Scientist: The target is RNA polymerase subunit sigma-24 from Coriobacteriia: MTDKSIKRIEKFMRHAMAAHGGSVYLVALAQTRSEADAQDVAQDVFCRLLTDGTAFTSDEHLRAWLLRVTVNRCRELWRAPWRHRVENVDELAQLPAPDAPVEDAALEELRADPVWQALRSLPEKLRVVALLHYVEEYTTEEIARIVGSPPATVRTRLHRARKLMRETLESPASPAEEENYGQAHA

The starting nanobody, numbered sequentially along its chain, is: EVQLVESGGGVVQPGGSLRLSCAASGFTISEASLYWYRQAAGIERELIASISLFGRTDYVDSVKGRFTISRDNSENTMYLQMNSLRAEDTGLYYCAARDLLEPSSLGRRPDYWGQGTLVTVSS

Computed backbone of the complex, before any changes:
Amino acid sequence: MTDKSIKRIEKFMRHAMAAHGGSVYLVALAQTRSEADAQDVAQDVFCRLLTDGTAFTSDEHLRAWLLRVTVNRCRELWRAPWRHRVENVDELAQLPAPDAPVEDAALEELRADPVWQALRSLPEKLRVVALLHYVEEYTTEEIARIVGSPPATVRTRLHRARKLMRETLESPASPAEEENYGQAHA
Amino acid sequence: EVQLVESGGGVVQPGGSLRLSCAASGFTISEASLYWYRQAAGIERELIASISLFGRTDYVDSVKGRFTISRDNSENTMYLQMNSLRAEDTGLYYCAARDLLEPSSLGRRPDYWGQGTLVTVSS
Repeated sequence: MTDKSIKRIEKFMRHAMAAHGGSVYLVALAQTRSEADAQDVAQDVFCRLLTDGTAFTSDEHLRAWLLRVTVNRCRELWRAPWRHRVENVDELAQLPAPDAPVEDAALEELRADPVWQALRSLPEKLRVVALLHYVEEYTTEEIARIVGSPPATVRTRLHRARKLMRETLESPASPAEEENYGQAHA
Repeated sequence: EVQLVESGGGVVQPGGSLRLSCAASGFTISEASLYWYRQAAGIERELIASISLFGRTDYVDSVKGRFTISRDNSENTMYLQMNSLRAEDTGLYYCAARDLLEPSSLGRRPDYWGQGTLVTVSS
């Protein structure tokens, strides 16, 4: 690599981390069991970006790619937690670490937030579409591309996610009605 | 009945500051994404600031660094702190919300709108 190529890669990675690190971390935090797992996922996602050859056409293309990789990495962790780490950590170690995207006080506030708790209580497939729609503000068509599901399936999952969240926020004793639709639980 | 009521608009000189408030009733703002829109004469209403369910904020470039959106869940009220005001900031300012639990659609459009508060920046 030339010195100009190295500087271009560093600037690109700084932009990606600064612009999208918070979104990557928030999705990972919702989809994993711990802050440590969420940090590991976020690091793996950016290690994957560093070694990826995709020519991004826009910042939104980059953001969607990052969130797709995040979702896929979280799914891999639940199925096979020992699997798949990107090995080129030396080049990432030369880059400034992204600042923690969420301060410790903000994390404590988030953990206590009833809406966050209701979101976390959703089955995985419902939770991911609710995150992408309500927090990251994607349309159903965009979510379909990110998660690899038909748009009609995304719409159904959003409807069910909203129903379960409403029940959780209004009455903590109400999950029984959703067992008639229980095939959506992770 | 859902209502959003803006207040705090007025006349201010260039370089001045105003704080807009948006008091919500009939829904809980902690369960919504919240927005400020601005409409100048002869121009379509534009989104200028947003705050998501979990506190992430976004701004259009023309107001970044000058405007700050915030909310107070205990008062069920959203705010827009506007500093370093310019003549081009003159217009009607609307608050808006997209409700998580009772949305009117699955699109990006807000479910609820206020009536607007006028901000005039002139000497």

Colleague: All structures and outcomes here come from computed predictions, with no affinities measured.

Scientist: What does R56N, in the binder's CDR2, do to the starting design?

Colleague: Predicted binding is greatly reduced. Arg56 hydrogen-bonds to the target's Ser23, and with asparagine the model cannot place the binder reliably. The shorter side chain may lack the necessary reach. The starting design remains the current lead.

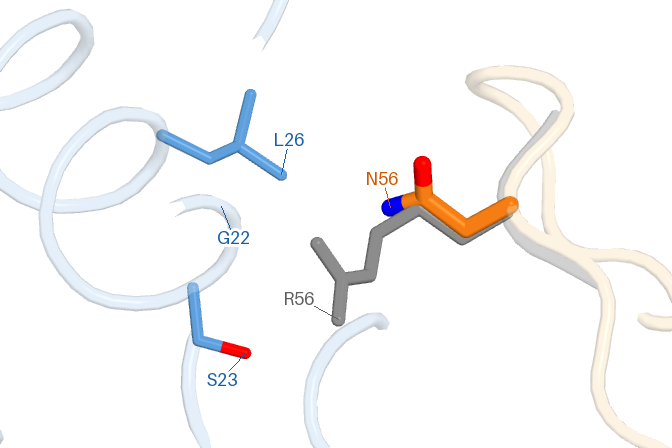
R56N is laid onto the earlier pose, with the old side chain gray, the new one orange, and target residues Gly22, Ser23 and Leu26 blue. These views use one predicted model apiece and draw its polar contacts as dashes; only those that persist from model to model count as bonds in the text.

Scientist: What about E102G, in CDR3?

Colleague: Predicted binding is improved. Glu102 only grazes the target's Arg166, whereas Gly102 makes a backbone hydrogen bond to the target's Arg162. The binder's Leu100 gains one to Arg162 too, while its Pro103 stops packing there. Glycine's flexibility may let the loop turn its backbone toward that arginine. This design becomes the current lead.

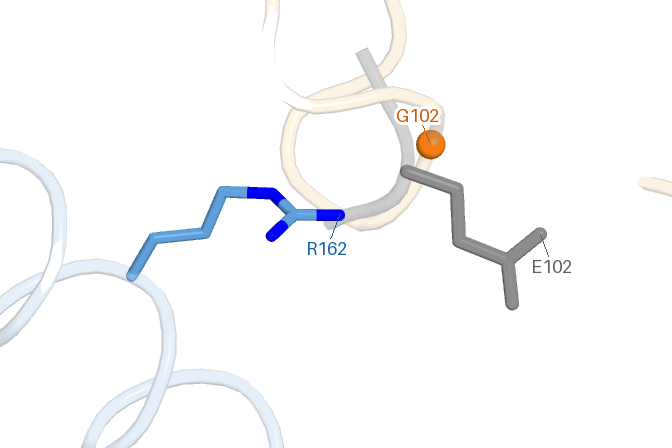
E102G is shown with the target's Arg162.

Scientist: And S104G, two residues along the loop?

Colleague: That leaves predicted binding essentially unchanged. Serine and glycine both just brush the target's Arg162, so this side chain appears to contribute little. The current lead keeps Ser104.

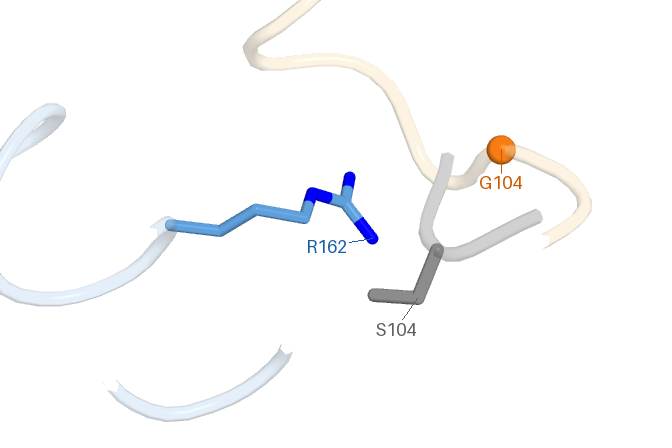
S104G appears beside the target's Arg162.

Scientist: How does R108L, also in CDR3, fare?

Colleague: The design is more likely to bind, by the model. Arg108 hydrogen-bonds to the backbone of the target's Glu137, rests against Thr139 and forms a salt bridge with Glu142. Leucine gives up those polar bonds and lies against Glu137, Tyr138 and Thr139. The binder's Arg56 also loses a hydrogen bond to the backbone of the target's Val135. Even polar residues offer carbon surfaces, and compact nonpolar packing seems to suit this target loop. The current lead now carries E102G+R108L.

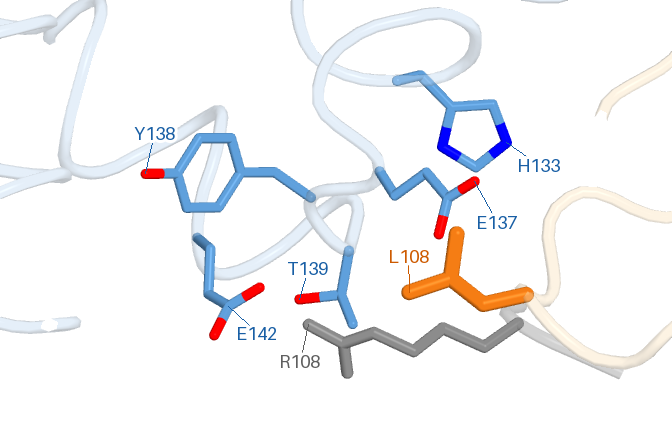
R108L is shown with target residues His133, Glu137, Tyr138, Thr139 and Glu142.

Scientist: What happens next door, with G107D?

Colleague: Predicted binding is about the same. Glycine has only a glancing contact with the target's His133, as does aspartate, so the added charge seems to find neither a partner nor an obstacle. Gly107 stays.

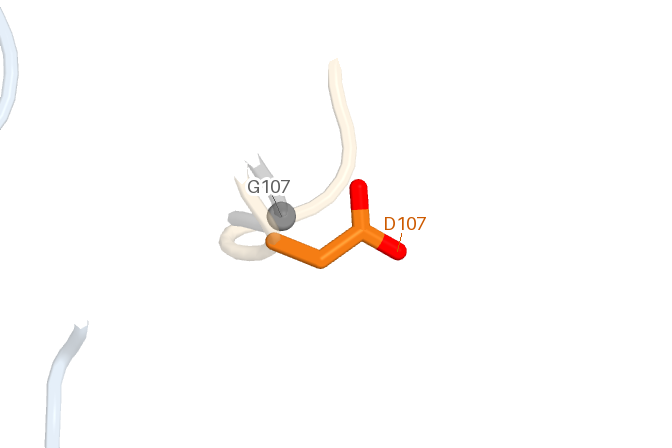
G107D is shown with no target residue near enough to draw.

Scientist: Back in CDR2, what does F54R do?

Colleague: It sharply reduces predicted binding. Phe54 nestles among the target's Leu110, Asp113, Val115, Trp116, Leu119 and Val135, a mostly hydrophobic patch. With arginine, no dependable pose emerges. Burying a charge among those side chains is probably costly, and the current lead keeps phenylalanine.

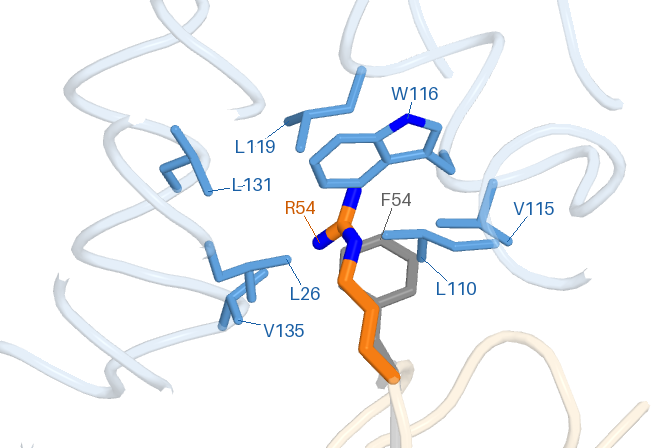
F54R is overlaid on the earlier pose, among target residues including Leu110, Val115, Trp116, Leu119 and Val135.

Scientist: What if CDR3 takes L108G?

Colleague: By the model, the design is far less likely to bind. Leucine's packing against the target's Glu137, Tyr138 and Thr139 disappears, and glycine makes no lasting contact. This suggests that leucine contributes through its own packing, beyond simply displacing arginine. Leu108 is retained.

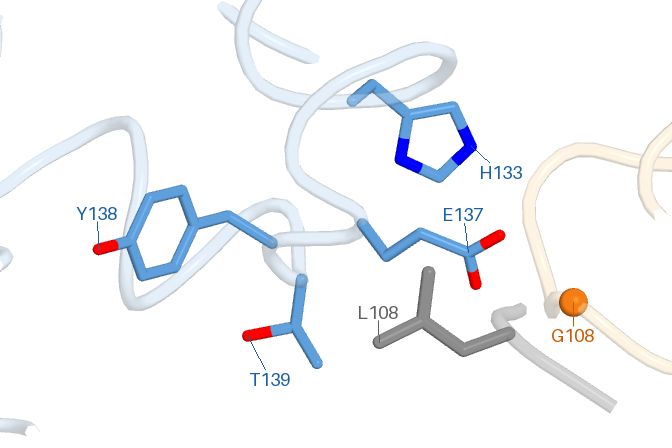
L108G is shown with the target's His133, Glu137, Tyr138 and Thr139.

Scientist: How about L100Y, earlier in CDR3?

Colleague: Predicted binding is strongly reduced. Leu100 sits against the target's Tyr134 and Met165, with its backbone bonded to Arg162. Tyrosine keeps the packing but loses the hydrogen bond. Other binder residues change partners: Leu53 trades the target's Tyr134 for Val115, and Leu101 trades Leu169 for Arg162. The larger ring may unsettle the surrounding fit, and the mutation is dropped.

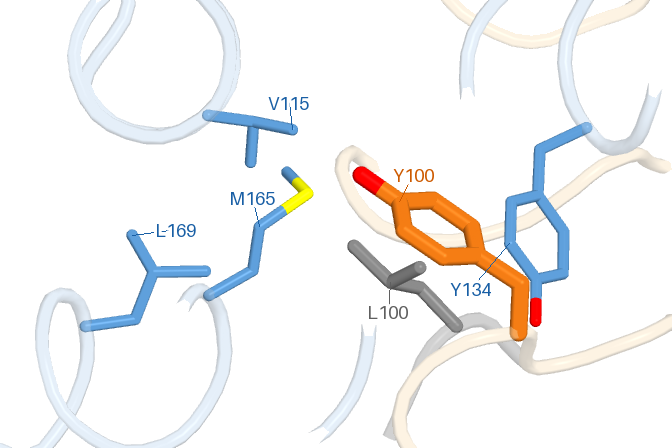
L100Y appears with target residues Val115, Tyr134, Met165 and Leu169.

Scientist: And L101D, at the following position?

Colleague: Here predicted binding is greatly reduced. Leu101 lies against Arg166 and Leu169 on a target helix and makes a backbone hydrogen bond to Arg166. Aspartate still touches Arg166 and forms a salt bridge with it, but the backbone bond and Leu169 contact vanish, and the binder shifts. A charge pair apparently cannot replace leucine's fit, so Leu101 stays.

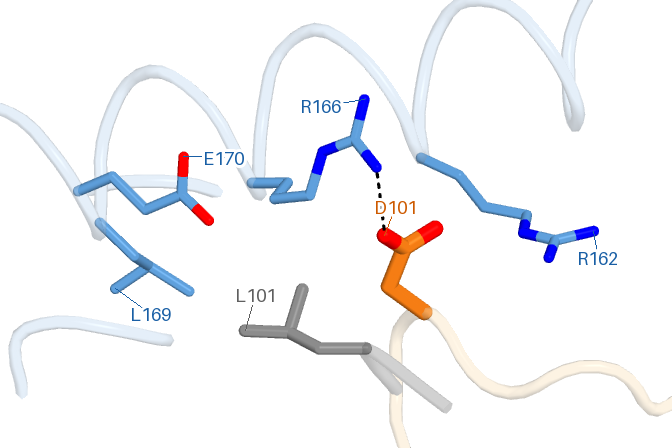
L101D is shown with the target's Arg162, Arg166, Leu169 and Glu170.

Scientist: What comes of R98I, near the start of CDR3?

Colleague: The model makes this design much less likely to bind. Arg98 hydrogen-bonds to both the backbone and the side chain of the target's His133. Isoleucine's short, nonpolar side chain can do neither, which may be why the binder's placement becomes uncertain. The current lead keeps Arg98.

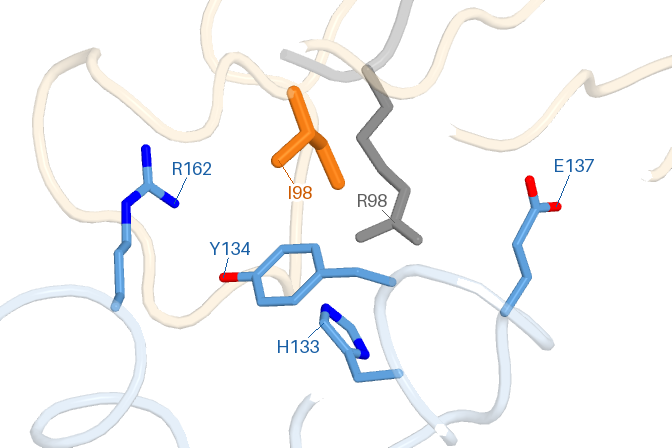
R98I appears with target residues His133, Tyr134, Glu137 and Arg162.

Scientist: What does an aromatic ring in CDR3 do, with L108F?

Colleague: Predicted binding is reduced. Phenylalanine keeps leucine's contacts with the target's Glu137, Tyr138 and Thr139 and adds His133. The binder's Ser52 also gains packing and a hydrogen bond at the target's Val135, and its Arg56 gains packing against Glu136. These added contacts do not explain the decline. Leucine stays.

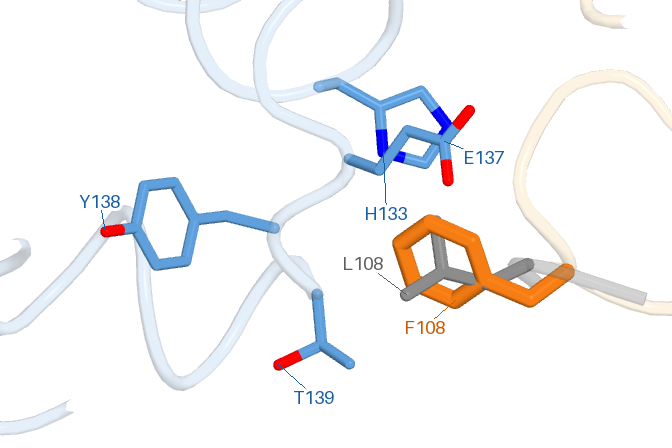
L108F is shown beside the target's His133, Glu137, Tyr138 and Thr139.

Scientist: How does the CDR2 mutation R56N behave on top of E102G+R108L?

Colleague: Again, predicted binding is greatly reduced. In the current lead, Arg56 hydrogen-bonds to the target's Ser23 and the backbone of Gly22, and forms a salt bridge with Glu136. Asparagine yields no trustworthy pose in this background either, and is not kept.

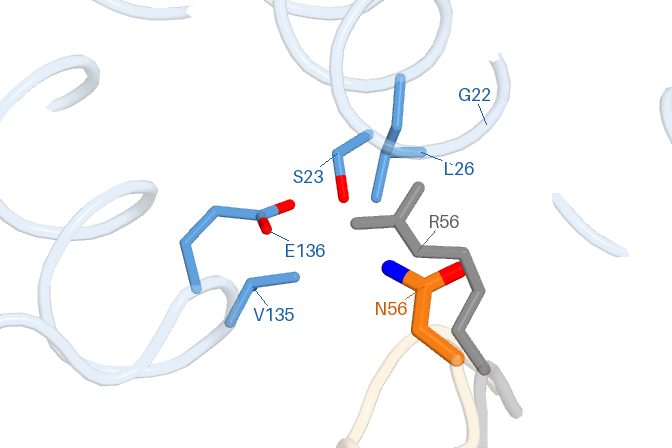
R56N is laid onto the current lead's pose, near target residues Gly22, Ser23, Leu26, Val135 and Glu136.

Scientist: And R56M at that same position?

Colleague: Predicted binding is roughly unchanged. Methionine loses arginine's hydrogen bonds and salt bridge but settles against the target's Gly22 and Ser23. Taken with asparagine, this suggests that a long, flexible side chain matters more here than charge. With no clear gain, the current lead retains Arg56.

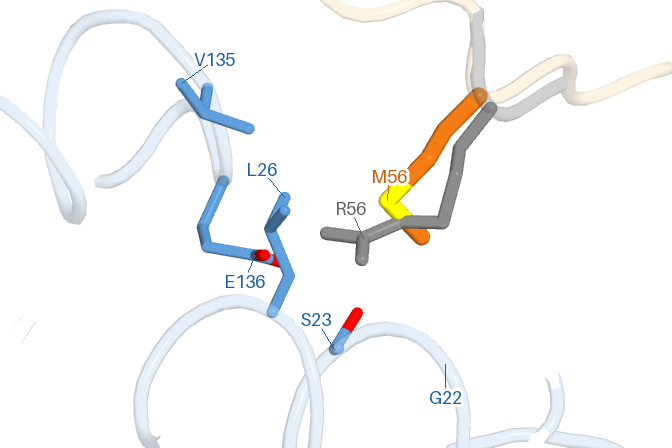
R56M appears with the target's Gly22, Ser23, Leu26, Val135 and Glu136.

Scientist: What is the effect of L108H in CDR3?

Colleague: It makes binding less likely, by the model. Histidine keeps the contact with the target's Thr139 but loses those with Glu137 and Tyr138. A flat, polar ring seems to cover this loop less well than branched leucine, which stays.

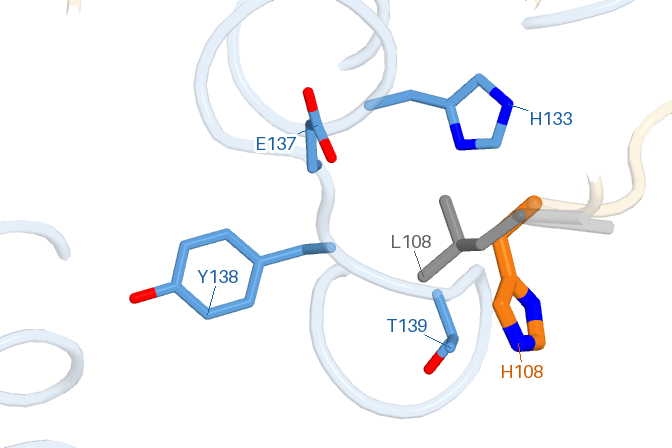
L108H is shown with target residues His133, Glu137, Tyr138 and Thr139.

Scientist: What about L100Q, in the same binder loop?

Colleague: There is a large reduction in predicted binding. Where leucine rests on the target's Tyr134 and Met165, glutamine leaves the binder without a reliable pose. Its amide probably suits that nonpolar surface poorly. Alongside tyrosine, it suggests that both size and hydrophobicity matter. Leu100 remains.

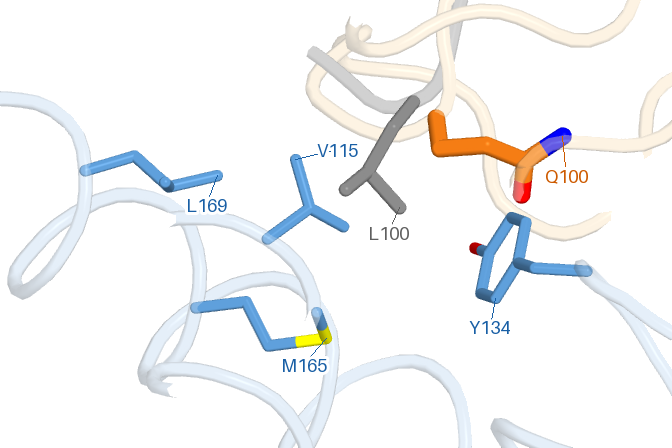
L100Q is overlaid on the earlier pose, with the target's Val115, Tyr134, Met165 and Leu169.

Scientist: How does P103N, in the middle of CDR3, compare?

Colleague: The design is about as likely to bind, by the model. Proline and asparagine each only skim the target's Arg162, and the binder's Leu53 picks up a contact with the target's Val115. Proline's rigidity appears dispensable, but the mutation is not carried forward.

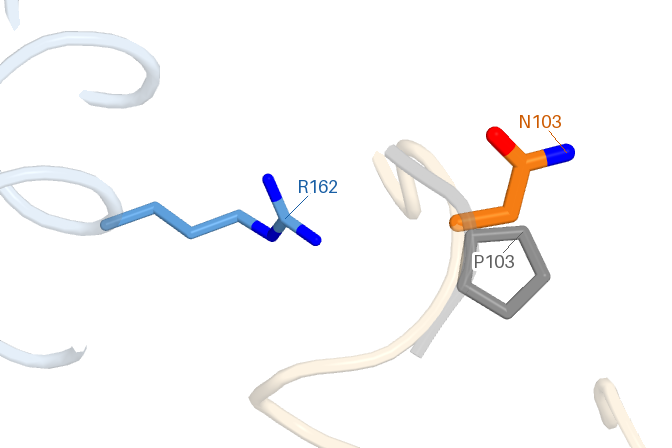
P103N is shown near the target's Arg162.

Scientist: And F54Y, in CDR2?

Colleague: Predicted binding is sharply reduced. The binder shifts, and Tyr54 leaves the hydrophobic patch that phenylalanine occupies, merely grazing the target's Ile9. The binder's Glu31 and Leu108 also lose their packing against the target's Val115 and Tyr138, respectively. The patch may have no room or hydrogen-bond partner for the added hydroxyl. Phe54 stays.

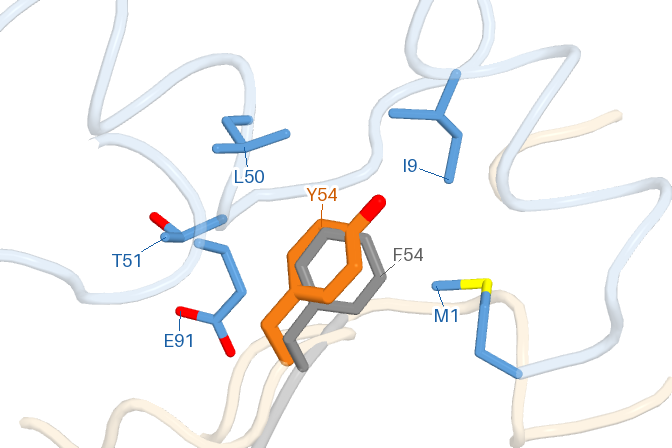
F54Y is shown with the old binder laid onto the new pose, near target residues Met1, Ile9, Leu50, Thr51 and Glu91.

Scientist: Which design ranks best overall?

Colleague: It is E102G+R108L, with a confidently modelled interface and predicted binding greatly improved over the start: EVQLVESGGGVVQPGGSLRLSCAASGFTISEASLYWYRQAAGIERELIASISLFGRTDYVDSVKGRFTISRDNSENTMYLQMNSLRAEDTGLYYCAARDLLGPSSLGLRPDYWGQGTLVTVSS

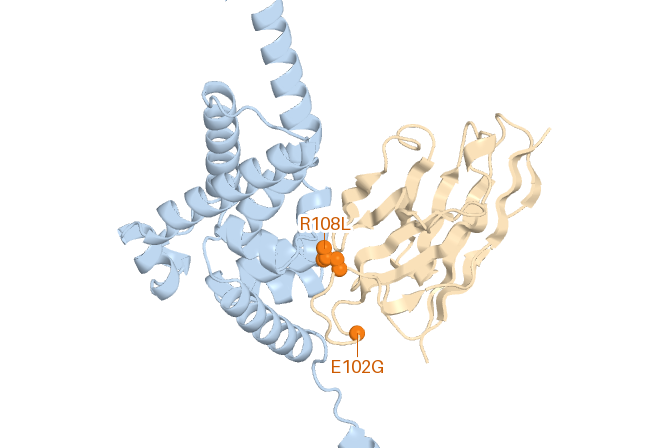
The whole final complex shows the target in pale blue and the binder in pale orange, with orange spheres marking E102G+R108L.

Scientist: So what does this target want from a binder?

Colleague: The predictions favor closely fitted nonpolar side chains: Phe54 in the target's patch around Trp116, Leu100 against Tyr134 and Met165, Leu101 against Arg166 and Leu169, and Leu108 on the loop from Glu137 to Thr139. They also favor Arg98 bonding to the target's His133, a long side chain at binder position 56, and glycine at 102, where the backbone meets the target's Arg162.

The binder's Ser33 and Tyr35 hydrogen-bond to the target's Glu137, and its Glu31, Leu53 and Leu106 add packing, though no mutation tests them. Binder positions 103, 104 and 107 tolerate the changes tried.

By the model, the things to avoid in the binder are a charge or hydroxyl at 54, asparagine at 56, isoleucine at 98, a bulkier or polar residue at 100, aspartate at 101, and trading Leu108 for a ring, arginine or glycine. An extra salt bridge or more contacts need not improve predicted binding, and the fit of each side chain appears to matter more.